The target is UPF0102 protein Synpcc7942_0312 from Synechococcus elongatus.

Target sequence: MQVIDLPLDRAGEALVAAWCRDRRLEVLAERWHCRWGELDLVTQEDSALRFIEVKTRRQTGWDQSGLLAIGPAKQRCLSRAAACYLASLGNQAAVACRFDVALVRYRSEPSAAAVKVAAWGQGYLELWCYLPDAFSAVESGW

Starting minibinder sequence: MDEATRELLEALKELAGKIAKNIDIYMNSSDGEEREDALGDIQYNSKLHAEILQQLIDYLKRQ

The predicted pose of the binder on its target:
Amino acid sequence: MQVIDLPLDRAGEALVAAWCRDRRLEVLAERWHCRWGELDLVTQEDSALRFIEVKTRRQTGWDQSGLLAIGPAKQRCLSRAAACYLASLGNQAAVACRFDVALVRYRSEPSAAAVKVAAWGQGYLELWCYLPDAFSAVESGW
Amino acid sequence: MDEATRELLEALKELAGKIAKNIDIYMNSSDGEEREDALGDIQYNSKLHAEILQQLIDYLKRQ
Repeated sequence: MQVIDLPLDRAGEALVAAWCRDRRLEVLAERWHCRWGELDLVTQEDSALRFIEVKTRRQTGWDQSGLLAIGPAKQRCLSRAAACYLASLGNQAAVACRFDVALVRYRSEPSAAAVKVAAWGQGYLELWCYLPDAFSAVESGW
Repeated sequence: MDEATRELLEALKELAGKIAKNIDIYMNSSDGEEREDALGDIQYNSKLHAEILQQLIDYLKRQ
């Protein structure tokens, strides 16, 4: 179990990055910025890219405000940021990709069902759900 | 029932409610964009529901 000494949002991203490395996914970028937005994590498995959106919550309880959903506007922003990332690769840009969502929460005691856990503050951050292929890129008509 | 099981079940229950709500929106809306957004939300929440259900099943097998 690792102690994460970062602000909450960065700690959640670090937890998921560590989990990706446990699964032998190469982490290519963290918090990659362009003028259209930010990609939390970019990872590679063989020749395919995964763009992972990390949703971290401090408050207890399940999704009381619907914050776990990735609405159409956010999907469009992430799609544009991913396109920007792919363009930055130049002549290596012809790759398969997908968008995943990682759900991280803070708890005073880790859940027995948690996928990955790290100490943070006076408690723990835990990856409690990972959703592969959560949505498709929104590039048609642009 | 232990806390982990309860939490996974509560998540499933809430997602089922969101799916039902978005189905109602789709059925009752006269706005094409609202219908497409509702359908997308049904799809997303159904994928998440399936993943959480699998986690619950895997967890219960470890008990």

All structures and binding outcomes here are a computer model's predictions rather than measurements.

Problem. K18E reverses the charge of binder Lys18, a helix 1 residue with no stable target contact. Is predicted binding lost?

Solution. No, it's preserved, and the starting design remains the best design so far. Glu18 finds no partner either, so charge here probably matters little.

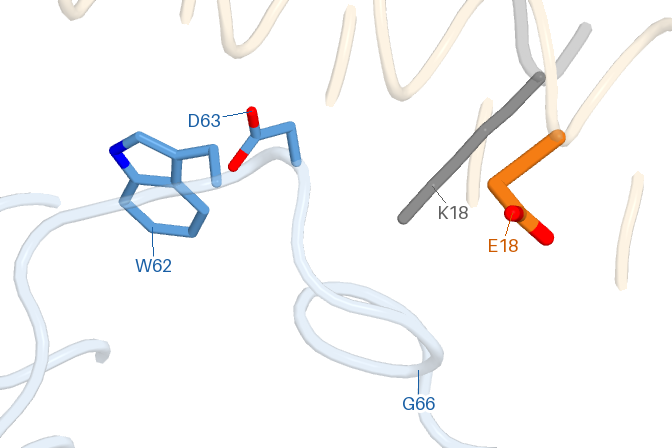
K18E is shown with the old side chain gray, the new one orange, and target Trp62, Asp63 and Gly66 blue. These views use one predicted model apiece and draw its polar contacts as dashes; the text follows the consensus of the predictions, so the two can differ.

Problem. A mutant combines K18V, D37S and R62W. On binder helix 2, Asp37 rests against target Pro72, while Arg62 grazes target Ala112 and Ala113. Is this favourable or unfavourable for modelled binding?

Solution. Neither; it looks neutral and is set aside. Ser37 still meets target Pro72, and Val18 and Trp62 of the binder make no lasting contact, so little seems to be traded.

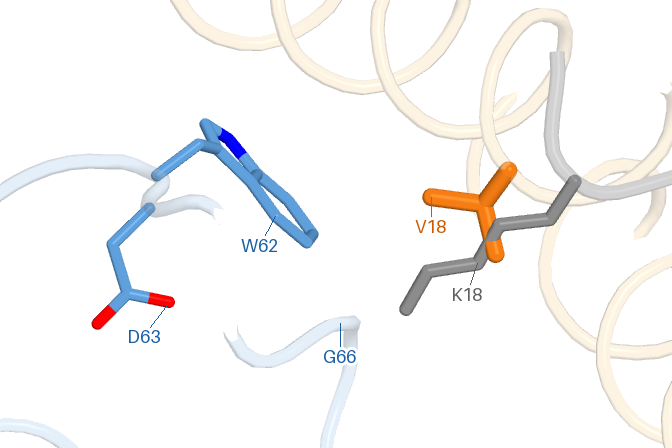
K18V appears with target Trp62, Asp63 and Gly66.

Problem. Binder Glu3, on helix 1, forms a salt bridge with target Arg107. What happens to predicted affinity when E3K is introduced?

Solution. It holds steady, and Glu3 stays. Lys3 has no steady partner, which suggests the bridge is dispensable in this design.

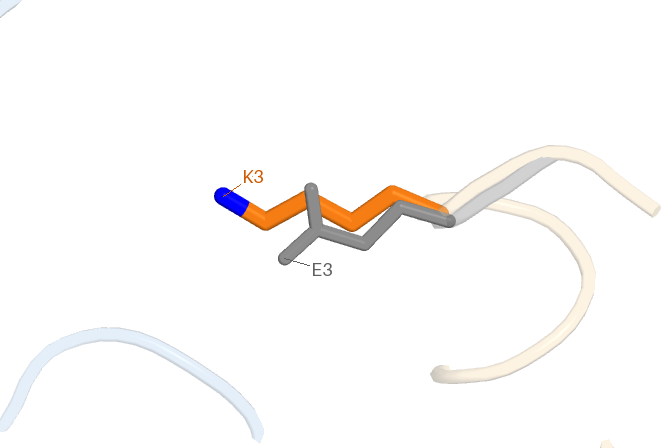
E3K is shown with the old binder overlaid on the new pose and no target residue near enough to draw.

Problem. Binder Asp41, on helix 2, makes no stable target contact. Does the D41M mutant outperform the best design so far?

Solution. Yes, it is predicted to bind better, and D41M is carried forward. Met41 lies against target Ile70, Gly71 and Pro72, where a flexible nonpolar chain probably fits better than a carboxylate that is costly to bury. Elsewhere, binder Glu14 and Gln43 gain hydrogen bonds to target Trp62 and Ser136 respectively, while the bridges to target Arg107 disappear.

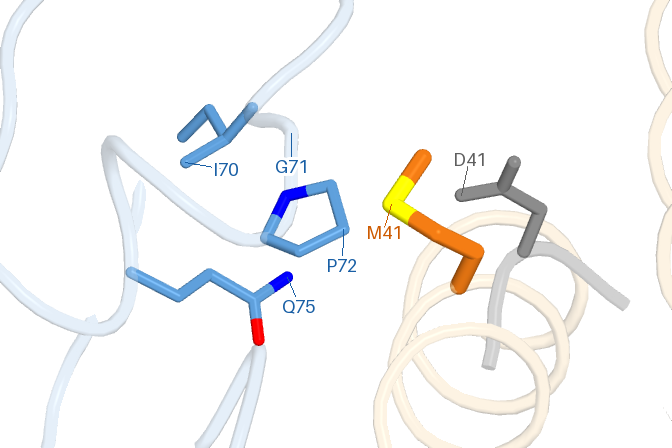
D41M appears with target Ile70, Gly71, Pro72 and Gln75.

Problem. Binder Lys47, on helix 2, holds target Asp133 by a salt bridge and a backbone hydrogen bond, and touches target Ala134. How does K47Y compare with the best design so far?

Solution. It probably underperforms by a wide margin. The model cannot place this mutant reliably, so its contacts are unknown. Losing the positive charge opposite Asp133 is a plausible cause.

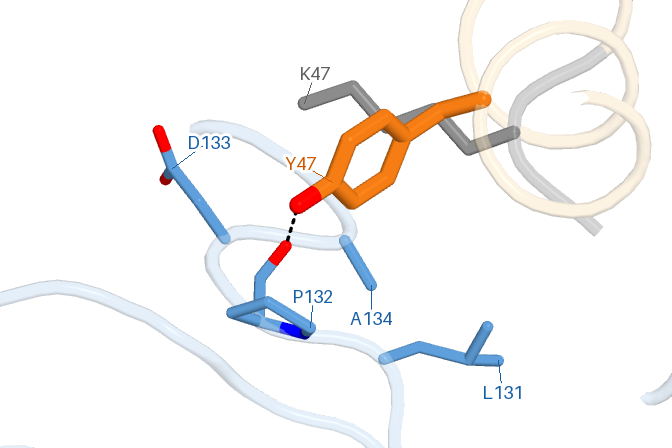
K47Y is drawn with target Leu131, Pro132, Asp133 and Ala134.

Problem. Binder Glu7, on helix 1, only brushes target Gly61 and Trp62. Is predicted binding lost with E7S?

Solution. Yes, it declines. Ser7 just reaches target Arg105, and binder Glu14 and Leu15 lose contacts with target Trp62. An acid may be useful near that arginine even without a firm salt bridge.

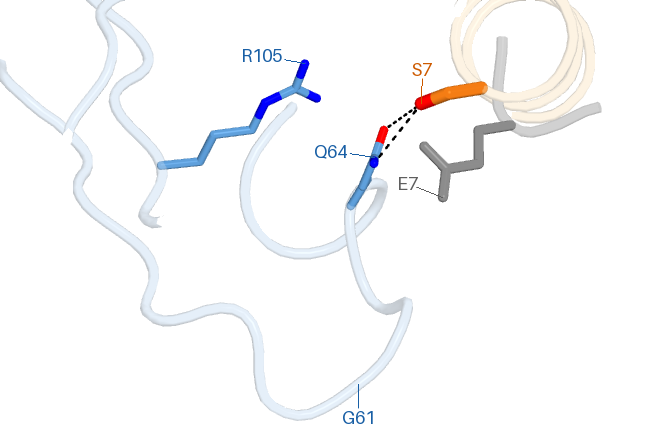
E7S appears with target Gly61, Gln64 and Arg105.

Problem. E7K gives that same lightly touching position a positive charge. Is this favourable or unfavourable for modelled binding?

Solution. Strongly unfavourable. Lys7 finds no stable partner, and binder Glu14 leaves target Trp62. The order of glutamate, then serine, then lysine suggests a preference for negative charge near the target's arginines.

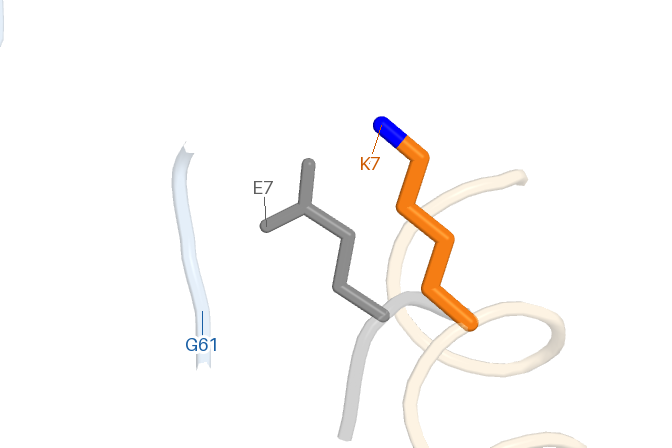
E7K is shown with target Gly61.

Problem. Binder Gln43, on helix 2, hydrogen-bonds to target Ser136. What happens to predicted affinity with Q43S?

Solution. It falls. Ser43 makes no steady contact, perhaps because it is too short. Binder Glu14 also leaves target Trp62 while binder Glu7 regains target Arg107, so the cause may not be purely local.

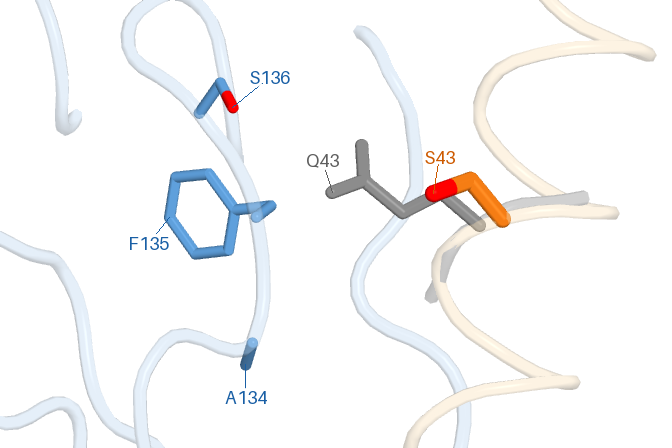
Q43S appears with target Ala134, Phe135 and Ser136.

Problem. E33D, G40I and Q43H all alter binder helix 2. There, Glu33 pairs with target Arg76, Gly40 grazes target Gln75, and Gln43 bonds to target Ser136. Does this mutant outperform the best design so far?

Solution. Yes, predicted binding is far better, and all three substitutions are carried forward. Ile40 settles against target Pro72, while Asp33 and His43 lack steady contacts. Binder Glu3 and Glu7 bridge to target Arg107, and binder Leu8 meets target Trp128. Added nonpolar packing and replacement of a helix-weakening glycine may help, but no substitution can be credited alone. The hydrogen bonds to target Ser136 and Trp62 vanish, so neither seems essential.

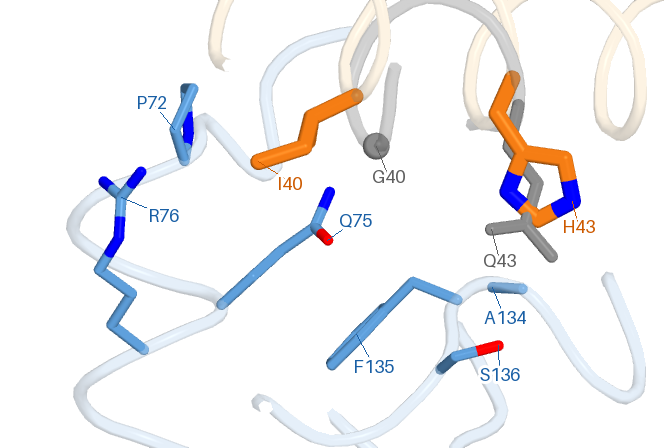
G40I and Q43H are drawn with target residues including Pro72, Gln75, Arg76 and Ser136.

Problem. Binder Asp37 now forms a salt bridge with target Arg76 besides touching target Pro72. How does D37Y compare with the best design so far?

Solution. It probably underperforms badly. Tyr37 still touches Pro72, but the bridge is gone, and binder Met41 loses target Gly71 and Pro72. Both the lost charge and the disturbed packing may contribute.

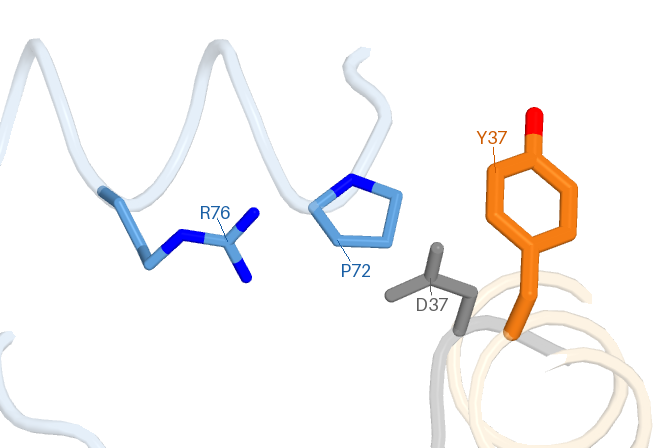
D37Y appears with target Pro72 and Arg76.

Problem. Binder Arg6, on helix 1, touches target Trp62; Glu51, on helix 2, touches target Leu131; and Arg62 skims target Ala112 and Ala113. Is predicted binding lost with R6A, E51D and R62Q?

Solution. Yes, it declines sharply. Asp51 keeps Leu131, but Ala6 and Gln62 have no stable partners. Binder Tyr44, Leu48 and Tyr59 each lose some packing, suggesting a broad loosening that cannot be assigned to one substitution.

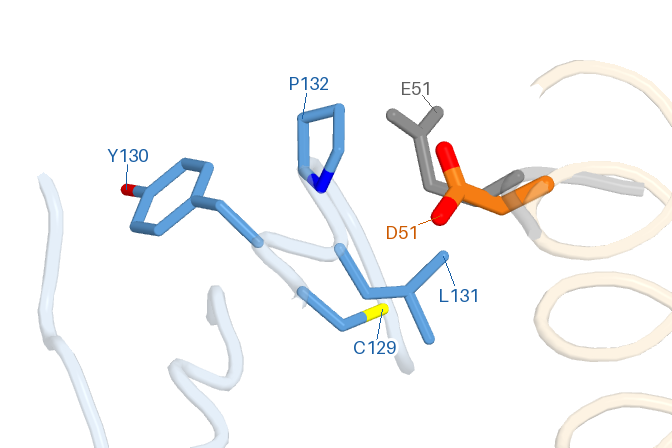
E51D is shown with target Cys129, Tyr130, Leu131 and Pro132.

Problem. D37T places a small, neutral side chain where binder Asp37 meets target Pro72 and Arg76. Is this favourable or unfavourable for modelled binding?

Solution. Unfavourable. Like tyrosine, Thr37 keeps Pro72 but gives up the bridge, and binder Met41 again loses target Gly71 and Pro72. The earlier mutant containing D37S may have been tolerated because that design had neither this bridge nor Met41.

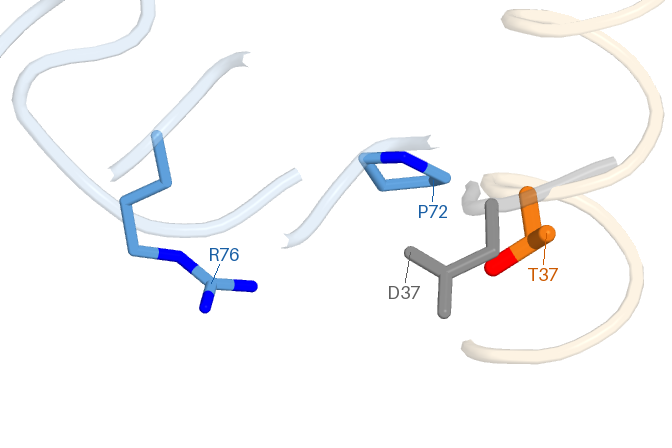
D37T appears with target Pro72 and Arg76.

Problem. On binder helix 1, Glu10 has no steady partner and Ala11 touches target Trp128. Glu14 meets target Ser65 and Leu68, bonding to the serine's backbone close to the like charge of target Asp63. What happens to predicted affinity with E10K, A11L and E14S?

Solution. It holds steady, and none is kept. Lys10 stays free, Leu11 contacts Ser65 and Leu68, and Ser14 hydrogen-bonds to Ser65. New packing and reduced repulsion may offset the loss of the bridges to target Arg105 and Arg107.

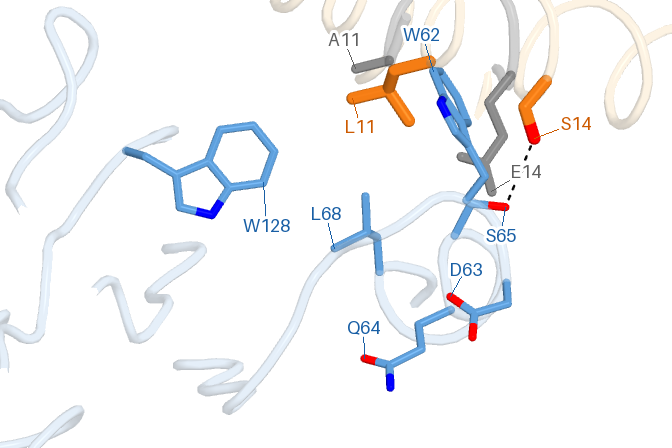
A11L and E14S are drawn with target residues including Asp63, Ser65, Leu68 and Trp128.

Problem. Another mutant joins E10K with E36D and Y59R. On binder helix 2, Glu36 brushes target Arg76, and Tyr59 lies against target Ala112 and Ala113. Does it outperform the best design so far?

Solution. No, it is predicted to bind far worse. Lys10 grazes target Gln64, while Asp36 and Arg59 lack stable contacts. Packing against target Leu103, Trp128 and Leu131 also thins. Removing the aromatic ring from the alanines is a plausible cause, though it is not tested alone.

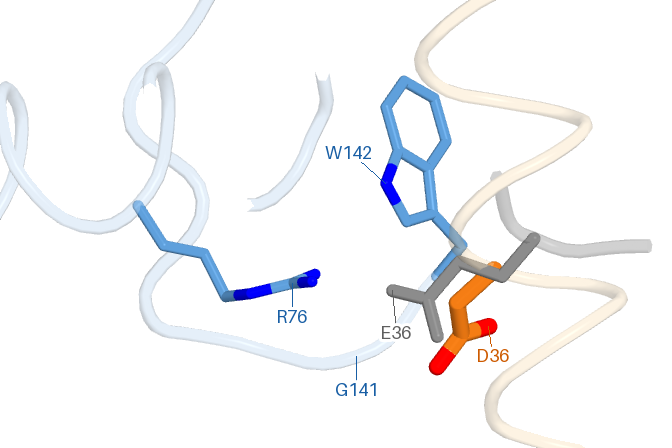
E36D appears with target Arg76, Gly141 and Trp142.

Problem. Binder Glu3 now touches target Trp62 as well as pairing with target Arg107. How does E3D compare with the best design so far?

Solution. It probably underperforms. Asp3 keeps the charge but loses both contacts, presumably through shorter reach. E3K looked neutral when Glu3 had only the bridge, so this position's value seems to depend on the surrounding design.

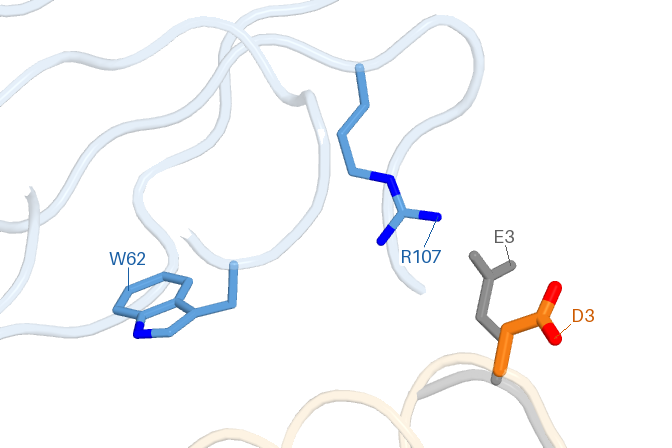
E3D is shown with target Trp62 and Arg107.

Problem. Binder Glu51 rests against target Leu131. Is predicted binding lost with E51H?

Solution. No, it's gained, and E51H is carried forward. His51 touches target Tyr130 and Leu131 and hydrogen-bonds to the Tyr130 backbone. Its ring probably suits this strand by offering both a flat surface and a polar nitrogen, even though binder Tyr44 lets go of Leu131.

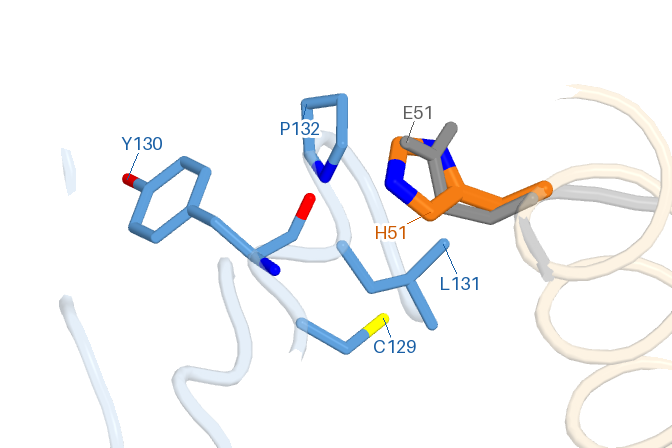
E51H appears with target Cys129, Tyr130, Leu131 and Pro132.

Problem. Binder Arg6 now has no steady partner, while Asp37 and Ile40 both touch target Pro72, and Asp37 pairs with target Arg76. Are R6I, D37Y and I40Y together favourable or unfavourable for modelled binding?

Solution. Strongly unfavourable. Ile6 stays free, and Tyr40 trades Pro72 for hydrogen bonds to target Gln75 and the Ile70 backbone. Tyr37 keeps Pro72, but neither it nor binder Glu36 bridges to Arg76. Since D37Y alone fares similarly, it may account for much of the drop.

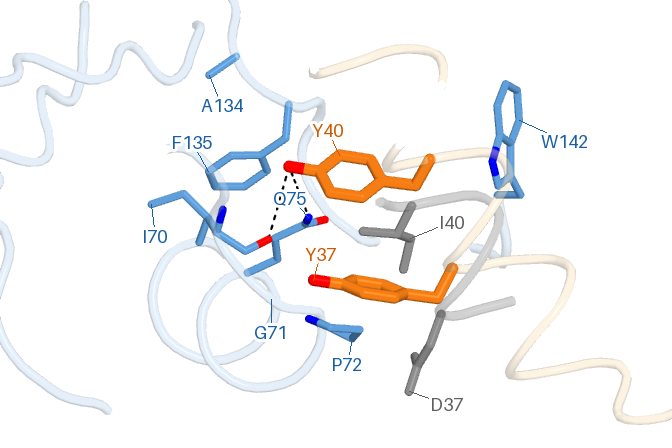
I40Y and D37Y are drawn with target residues including Ile70, Pro72 and Gln75.

Problem. Binder Met41 covers target Ile70 through Pro72, and His43 has no stable partner. Binder Tyr44 bonds to the target's Leu68 backbone and touches its Ala69, Ile70 and Ala134. What happens to predicted affinity with M41F, H43R and Y44L?

Solution. It falls steeply. Phe41 misses Ile70, Arg43 stays free, and Leu44 touches only target Leu67 and Ala134, with no hydroxyl for the backbone bond. A poorer fit along this stretch of the target is likely, though each substitution's share is unknown.

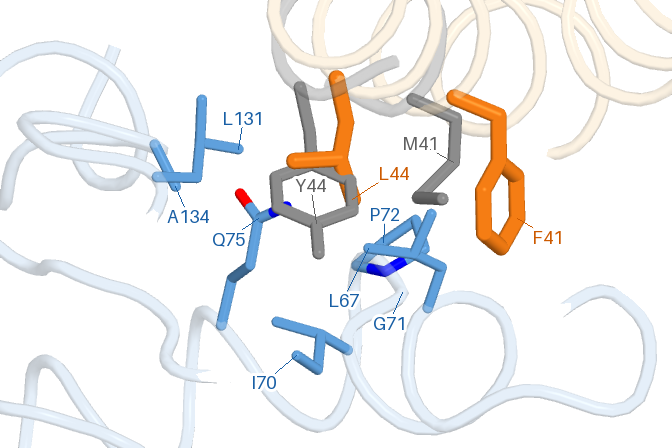
Y44L and M41F appear with target residues including Leu67, Ile70, Pro72 and Ala134.

Problem. Binder Ala11 skims target Gln64, Leu68 and Trp128; Glu36 pairs with target Arg76; and Leu48, on helix 2, sits among target Leu68, Leu103 and Leu131. Does a mutant with A11L, E36K and L48V outperform the best design so far?

Solution. No, it is predicted to bind far worse. Leu11 packs against Leu68 and Trp128, but Lys36 loses the bridge and Val48 misses Leu103. Binder His51 shifts its backbone bond from target Tyr130 to Pro132. Charge reversal and a less well filled leucine patch may both contribute.

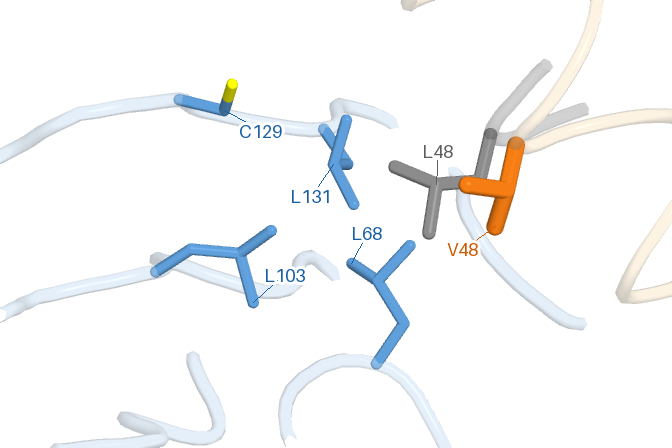
L48V is shown with target Leu68, Leu103, Cys129 and Leu131.

The best design overall carries E33D, G40I, D41M, Q43H and E51H. It is predicted to bind far better than the start, with a confidently modelled interface.

Final sequence: MDEATRELLEALKELAGKIAKNIDIYMNSSDGDEREDALIMIHYNSKLHAHILQQLIDYLKRQ

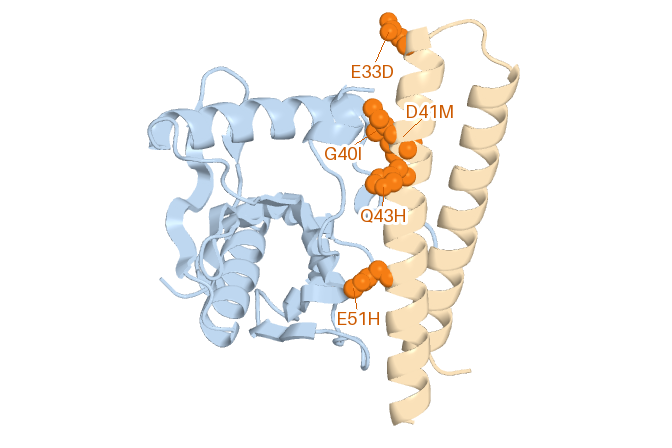
The final complex shows the target in pale blue, the binder in pale orange, and side chains that differ from the start as orange spheres.

What does this target want from a binder? The predictions favour nonpolar side chains along helix 2: Ile40 and Met41 around target Pro72, Leu48 among the target's leucines, and the ring of Tyr59 against target Ala112 and Ala113. They also favour rings that both pack and bond to backbone, with Tyr44 reaching target Leu68 and His51 reaching target Tyr130. Of these, only Met41 and His51 are supported by single substitutions.

Around that core, the predictions favour complementary charges: Glu3 and Glu7 toward target Arg105 and Arg107, Glu36 and Asp37 toward target Arg76, and Lys47 toward target Asp133. Binder position 18 appears tolerant. They disfavour removing the charge at binder positions 7 or 47, or at 37 once it is paired, and shortening Glu3. With less certainty, because the substitutions come in groups, they also disfavour shrinking Leu48, altering Glu36, or giving up the binder's tyrosines at 44 and 59.